Shaping a nanobody against a polymorphic toxin type 50 domain

The target is a polymorphic toxin type 50 domain-containing protein from Weizmannia acidilactici, possibly just one domain of it. The site is built mainly from loops and strands, with both aromatic and aliphatic side chains.

Target sequence: MRNKIKNGVITTNINPEKQARHIYGNPSYEAYKNKLEKKGIHGLSYIIISQEEAQKLVKKYAGTGRIWLNGLKFANKETILNNEQKIGYYVDIEGNHILTSVFDIRYSKTGVHIFPTKGDG

Starting binder, a 119-residue nanobody: QVKLQESGGGLVQPGESLTLSCAVSVRIESVNGMGWYRQAPGKQREMVASITSGGYTNYLDSVKGRFTVSRDNTKNTVKLQMNSLKPEDTAIYYCNAGFIAGRRLTDYWGQGTQVTVSS

Co-folded model of the target and the binder:
């Protein structure tokens, strides 16, 4: 699994449309946040770093973090716990905005996206 | 309390340029992000451009390539450069800032500045 990420078999290029849902101020972030709030879900995390910085972090850390599995199969998620650069805000279920450097990489066939996550898992 | 004051609006001809500025009463680096919204008579307010504290920019599709949002930390302002103005850009333009205090996000708004592009 790590080798497929590092060798480029699994793309590490950010998908801008998927990333837009996690960018502060983007209309896609606001639409998705409002959709979740109608369901009573609060806590849509977002990044504040530039797109260039986000891509640099993905290229730097992809394949190096905690890989999530469903049984023996890759669950398309990796958690990066050792980044020191603050990237954005984890928003908890109580609506607290917590500045953090910890993020998930979500993998898909059309690219990746990143979002801040709680760093104790 | 964050206070925002817009300036730079006016009356122009199609194809001309304007620069809007928004002065911020707190250090601009401490706001989560800032943006410009506009509202024409009888229409809903819409996001025009925004910039995060880390430099991520977002634009309304119809202004991409014509408008540029930027921060000036030295003057503690956010600016909107509006080039190739069209009559459809006529609106009141509002500055907005998101500020986090006590882990809560609060949005602040300026009072607006009129931009009129003659038809």
């Amino acid at each position: 699994m790590r080798n497929k990420i590092k060798n480029g078999v699994i793309t590490t290029n950010i998908n801008p449309e998927k990333q837009a849902r996690h960018i502060y101020g983007n209309p896609s972030y606001e639409a998705y946040k409002n959709k979740l709030e109608k369901k009573g879900i609060h806590g849509l995390s977002y990044i504040i770093i530039s797109q260039e910085e986000a891509q640099k972090l993905v290229k730097k850390y992809a394949g190096t973090g905690r890989i999530w599995l469903n049984g023996l199969k890759f669950a398309n998620k990796e958690t990066i716990l050792n980044n020191e650069q603050k990237i954005g805000y984890y928003v908890d279920i109580e609506g607290n905005h917590i500045l953090t450097s910890v993020f998930d990489i979500r993998y898909s066939k059309t690219g990746v996206h990143i979002f801040p996550t709680k760093g104790d898992g | 309390q964050v206070k925002l004051q817009e300036s730079g609006g006016g009356l122009v001809q199609p194809g001309e340029s304007l620069t809007l500025s928004c002065a911020v009463s707190v250090r601009i680096e401490s706001v989560n992000g800032m943006g410009w919204y506009r509202q024409a008579p009888g229409k809903q307010r819409e996001m025009v451009a925004s910039i995060t504290s880390g430099g991520y920019t977002n634009y309304l599709d119809s202004v991409k390539g014509r408008f540029t949002v930027s921060r000036d930390n030295t003057k503690n302002t956010v600016k909107l450069q509006m080039n190739s103005l069209k009559p459809e850009d006529t609106a009141i333009y509002y500055c907005n800032a998101g500020f986090i205090a006590g882990r809560r996000l609060t949005d602040y708004w300026g009072q607006g500045t009129q931009v009129t592009v003659s038809s």

All structures and binding outcomes here are predictions from modeled complexes, not measurements. Numbering runs sequentially along each chain, not by an antibody scheme.

At the start, the binder's CDR1 meets target Tyr24, Tyr46 and Tyr89, CDR2 lies along target Ile23 to Asn26 and Ile48 to Gln51, and CDR3 reaches target Glu94 to Ile98. Each design edits the parent sequence, meaning the best binder so far.

Q: What happens with Gly98 to Ala and Arg103 to Gly, both in CDR3?

A: Predicted binding is greatly reduced. In the parent sequence, Gly98 only grazes target Tyr24, while Arg103 rests against target Asn96 and Ile98 and forms a backbone hydrogen bond with His97. The variant has no reliable pose. Glycine may leave this loop too flexible, but the pair does not separate the edits.

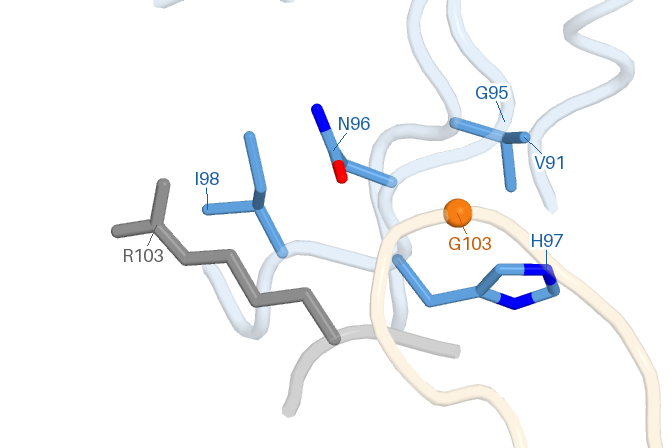
Arg103 to Gly, overlaid on the parent pose near target Asn96, His97 and Ile98, with the old side chain gray, the new one orange and target residues blue. Throughout, dashed lines are the polar contacts of just the one model drawn; some don't hold up in repeat predictions, and the text doesn't count them.

Q: How about Gly54 to Leu with Asn58 to Tyr, in CDR2?

A: The pair is computed to be favorable. Position 54 trades a backbone hydrogen bond with target Ile48 for packing against it. Position 58 gives up hydrogen bonds to target Tyr24 and Asn26, and its new ring lies against Ile23, Gly25 and Asn26. Binder Ser50 also gains a hydrogen bond to the target Gly25 backbone. Added nonpolar contact seems to outweigh the lost bonds, and this becomes the parent sequence.

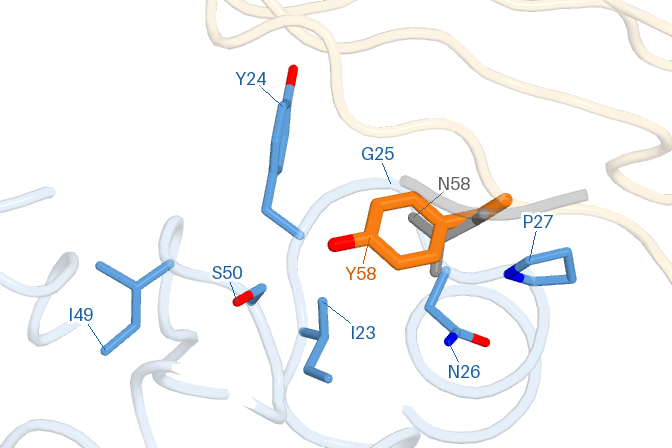
Asn58 to Tyr beside target Ile23, Gly25 and Asn26.

Q: What follows from Thr52 to Asp in CDR2 and Arg103 to Asn in CDR3?

A: The design is computed to be strongly unfavorable. Thr52 only brushes target Tyr24 in the parent sequence, and Arg103 lies along target Asn96 to Ile98. No dependable pose emerges. A charge beside nonpolar residues, a shorter side chain at 103, or both could be responsible.

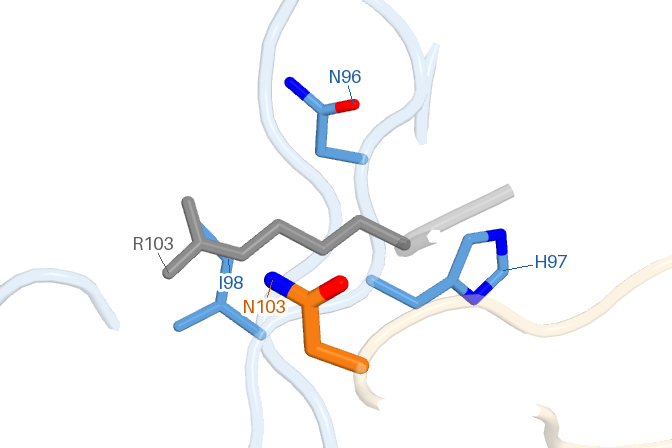
Arg103 to Asn with target Asn96, His97 and Ile98.

Q: What does Gly33 to Phe do in CDR1?

A: Predicted binding is reduced. Where glycine hardly reaches target Tyr24, the ring contacts Tyr24, Tyr46 and Ile48. However, binder Asn32 loses Tyr24, and binder Ser50 loses its hydrogen bond to target Gly25. The bulk probably displaces useful neighbors.

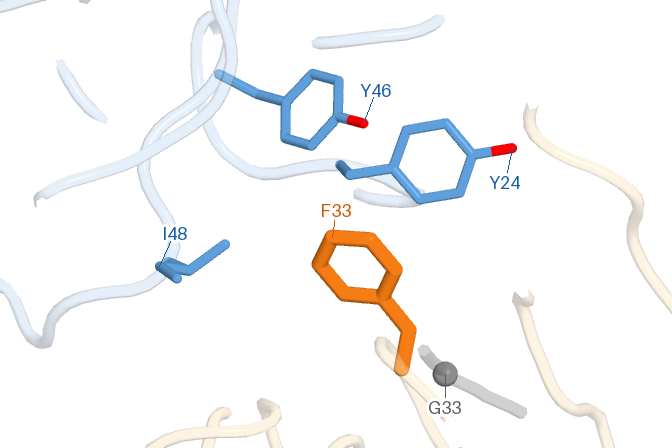
Gly33 to Phe among target Tyr24, Tyr46 and Ile48.

Q: And Tyr56 to Phe in CDR2, together with Leu105 to Tyr in CDR3?

A: This combination is computed to be highly unfavorable. In the parent sequence, Tyr56 lies against target Ile49 and Ser50 and hydrogen-bonds to Glu53, while Leu105 contacts target His97. One edit removes a hydroxyl and the other adds bulk, but the variant's pose is too uncertain to show which matters.

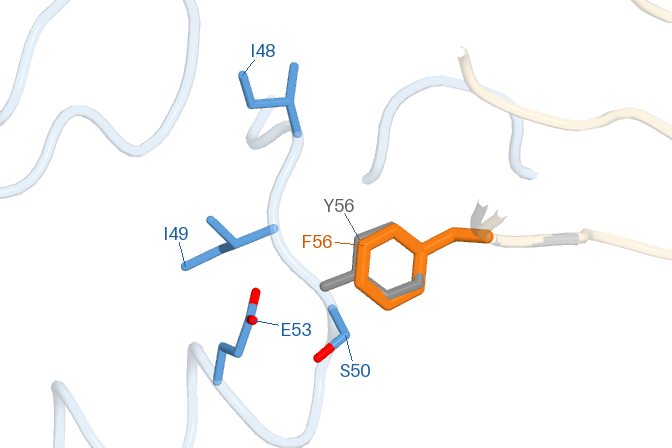
Tyr56 to Phe, overlaid on the parent pose near target Ile49, Ser50 and Glu53.

Q: How does Leu105 to Tyr fare alone?

A: Predicted binding is again sharply reduced. Leucine's fit against target His97 gives way to no reliable pose, suggesting that a long, rigid ring does not suit this spot. This edit could account for the previous result, so the effect of Phe56 remains unknown.

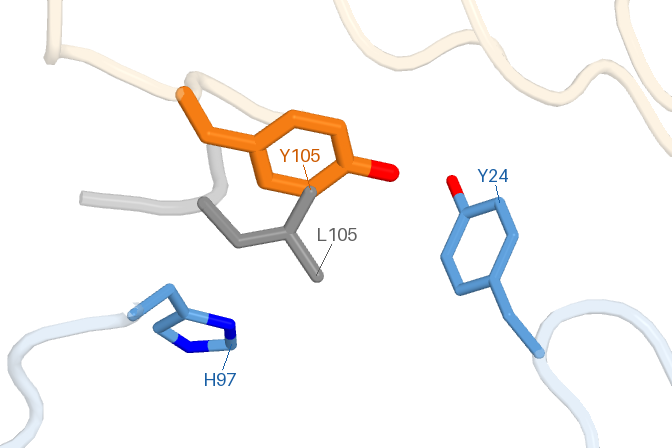
Leu105 to Tyr, overlaid on the parent pose near target Tyr24 and His97.

Q: What comes of Asn32 to Leu in CDR1 and Thr52 to Leu in CDR2?

A: Predicted binding is improved. Position 32 keeps target Tyr24 and adds Tyr46, while position 52 goes from skimming Tyr24 to packing against it and Ile48. Leucines plausibly suit this aromatic and aliphatic patch better than small polar groups, though neither edit can be credited alone. Both enter the parent sequence.

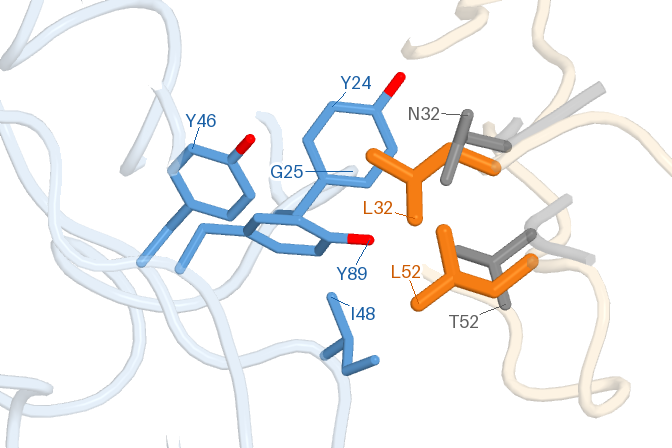
Asn32 to Leu and Thr52 to Leu near target Tyr24, Tyr46 and Ile48.

Q: What if Leu32 to Asp in CDR1 is paired with Leu105 to Arg in CDR3?

A: The result is computed to be very unfavorable. Asp32 hydrogen-bonds to target Tyr89 but gives up leucine's packing on Tyr24 and Tyr46. Arg105 keeps target His97, contacts Tyr24 and hydrogen-bonds to Tyr24 and Tyr46. Binder Ser50 loses target Gly25. The new bonds probably cannot repay the cost of burying charges among these rings.

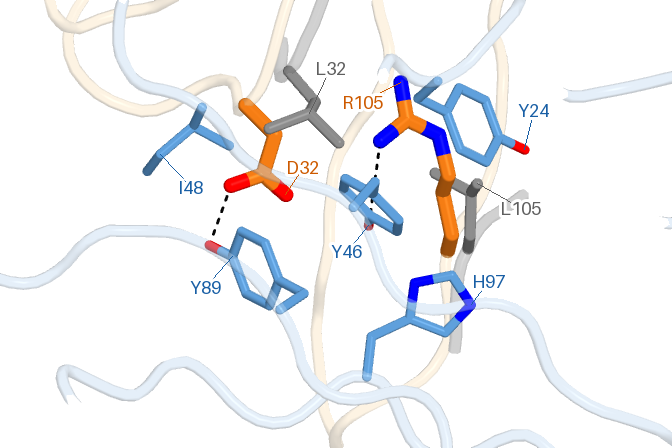
Leu32 to Asp and Leu105 to Arg near target Tyr24, Tyr46, Tyr89 and His97.

Q: What is the effect of Gly33 to Ala in CDR1?

A: Predicted binding is essentially unchanged. The methyl turns a marginal touch on target Tyr24 into packing, and binder Leu105 gains that ring as Leu52 loses it. There seems to be room for alanine, unlike phenylalanine, but the parent sequence keeps glycine.

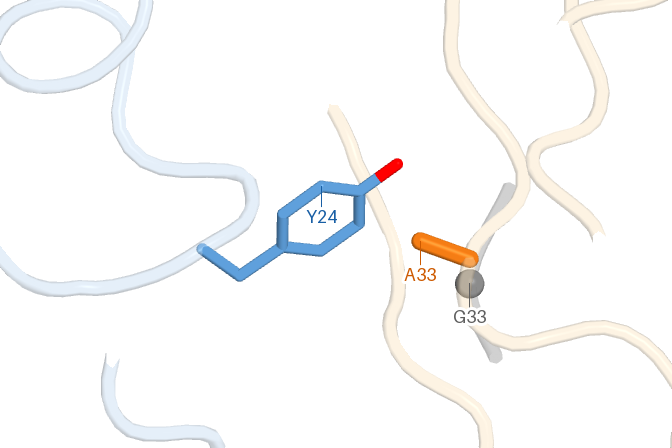
Gly33 to Ala beside target Tyr24.

Q: What about Gly98 to Ala by itself, in CDR3?

A: The edit is computed to be about neutral and is not kept. Like glycine, alanine only grazes target Tyr24. This points to Arg103 to Gly as the likelier problem in the first design, although the parent sequence has since changed.

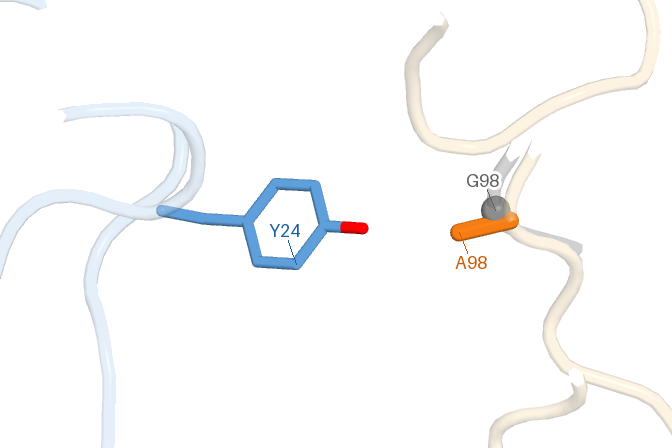
Gly98 to Ala beside target Tyr24.

Q: How does Met34 to Leu in CDR1 turn out?

A: It is computed to be favorable and joins the parent sequence. Neither side chain makes steady contact with the target, although binder Tyr37 gains a hydrogen bond to target Glu30. Direct contacts do not explain the gain; leucine may support the loop from within the nanobody.

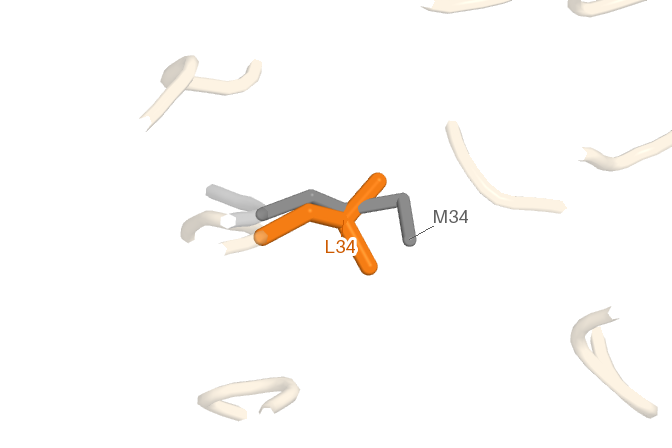
Met34 to Leu, with no target residue close enough to draw.

Q: What do Gly98 to Ile and Arg103 to Asp do in CDR3?

A: Predicted binding is greatly reduced. The parent's Gly98 sits at the edge of target Tyr24, and its Arg103 contacts target Asn96 and pairs backbones with His97. The variant cannot be placed with confidence. Branched bulk at 98 or the charge reversal at 103 could upset the loop.

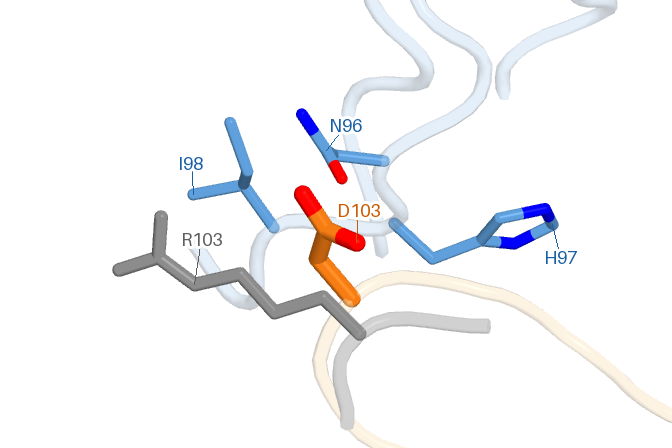
Arg103 to Asp, overlaid on the parent pose near target Asn96, His97 and Ile98.

Q: What happens with Tyr58 to Asn, the starting residue at this CDR2 position?

A: The reversal is computed to be unfavorable. Asparagine keeps target Gly25 and Asn26 and hydrogen-bonds to the latter, but no longer reaches Ile23. This single edit supports a contribution from tyrosine, probably through its broad ring covering the target loop.

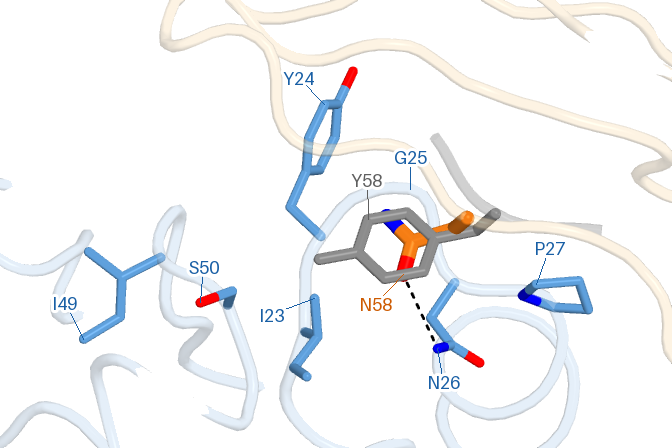
Tyr58 to Asn beside target Ile23, Gly25 and Asn26.

Q: And Ser30 to Thr in CDR1?

A: Predicted binding stays about the same, so serine remains. Neither residue holds a steady target contact. The bond from binder Tyr37 to target Glu30 disappears, which suggests it matters little.

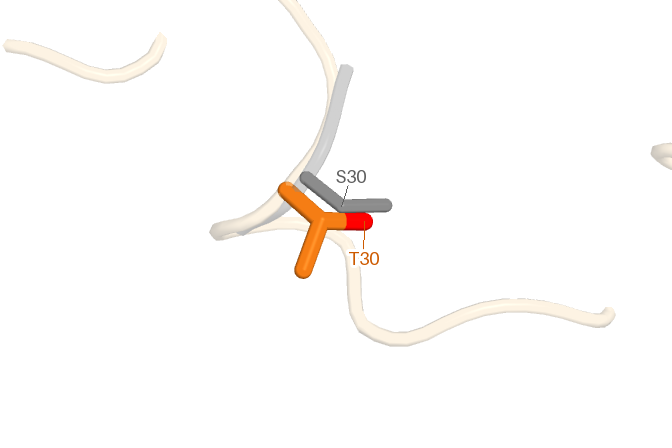
Ser30 to Thr, with no target residue close enough to draw.

Q: What results from Ser50 to Gly and Tyr59 to Asn in CDR2?

A: Predicted binding is much reduced. Binder Ser50 packs against target Gly25 and hydrogen-bonds to its backbone, and Tyr59 lightly touches target Pro27. Neither replacement keeps a steady contact. Losing the serine hydroxyl is a plausible cause, but the tyrosine edit may contribute too.

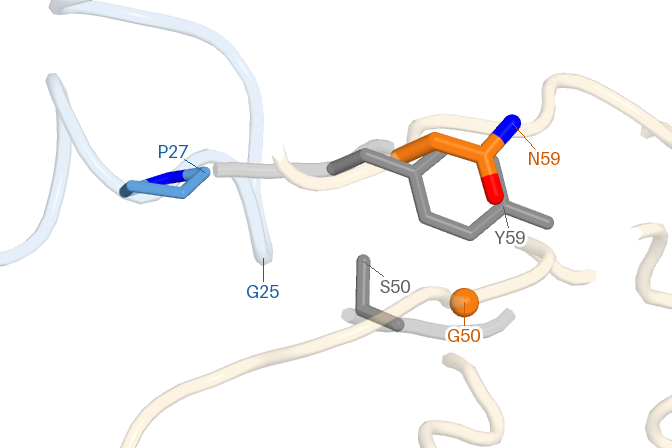
Ser50 to Gly and Tyr59 to Asn near target Gly25 and Pro27.

Q: What does Leu52 to Met do in CDR2?

A: Predicted binding is improved, and the edit is kept. Methionine retains target Ile48 and exchanges Tyr24 for Gly25. Binder Leu32 gains target Ile48 and Tyr89, and Leu54 gains Ile49, though Tyr58 loses Ile23. A flexible, unbranched side chain may let its neighbors settle closer.

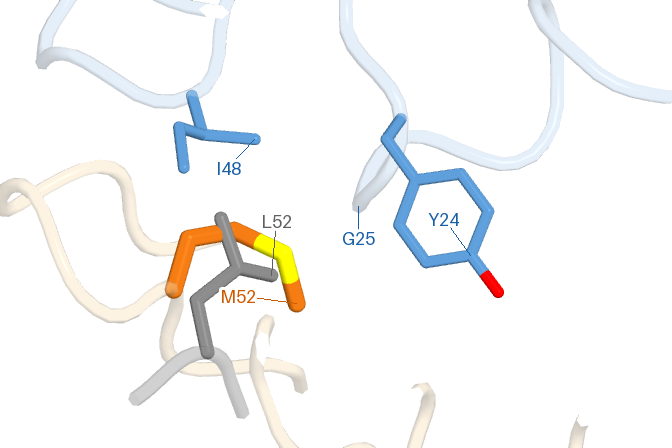
Leu52 to Met near target Tyr24, Gly25 and Ile48.

That design is the best overall, with a confidently modeled interface and predicted binding far better than the start. It carries Asn32 to Leu, Met34 to Leu, Thr52 to Met, Gly54 to Leu and Asn58 to Tyr.

Final sequence: QVKLQESGGGLVQPGESLTLSCAVSVRIESVLGLGWYRQAPGKQREMVASIMSLGYTYYLDSVKGRFTVSRDNTKNTVKLQMNSLKPEDTAIYYCNAGFIAGRRLTDYWGQGTQVTVSS

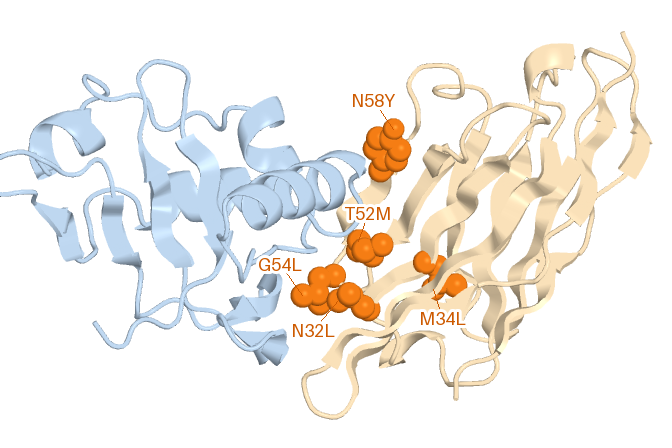
The final complex, with the target pale blue, the binder pale orange and side chains that differ from the start as orange spheres.

The predictions favor nonpolar cover for target Tyr24, Tyr46, Ile48 and Tyr89, supplied by binder Leu32, Met52 and Leu54, with Leu34 helping indirectly. Along the target's Ile23 to Pro27 loop, they favor tyrosine at binder position 58 and keeping Ser50 for its hydrogen bond to Gly25, while binder Tyr56 bridges this loop and the Ile48 stretch. Beside target His97, they favor keeping binder Leu105 and Arg103, though the arginine is only ever replaced alongside another edit. They argue against a large ring at binder position 33 or 105 and, less certainly, against charges at 32, 52 or 105, even where these add hydrogen bonds.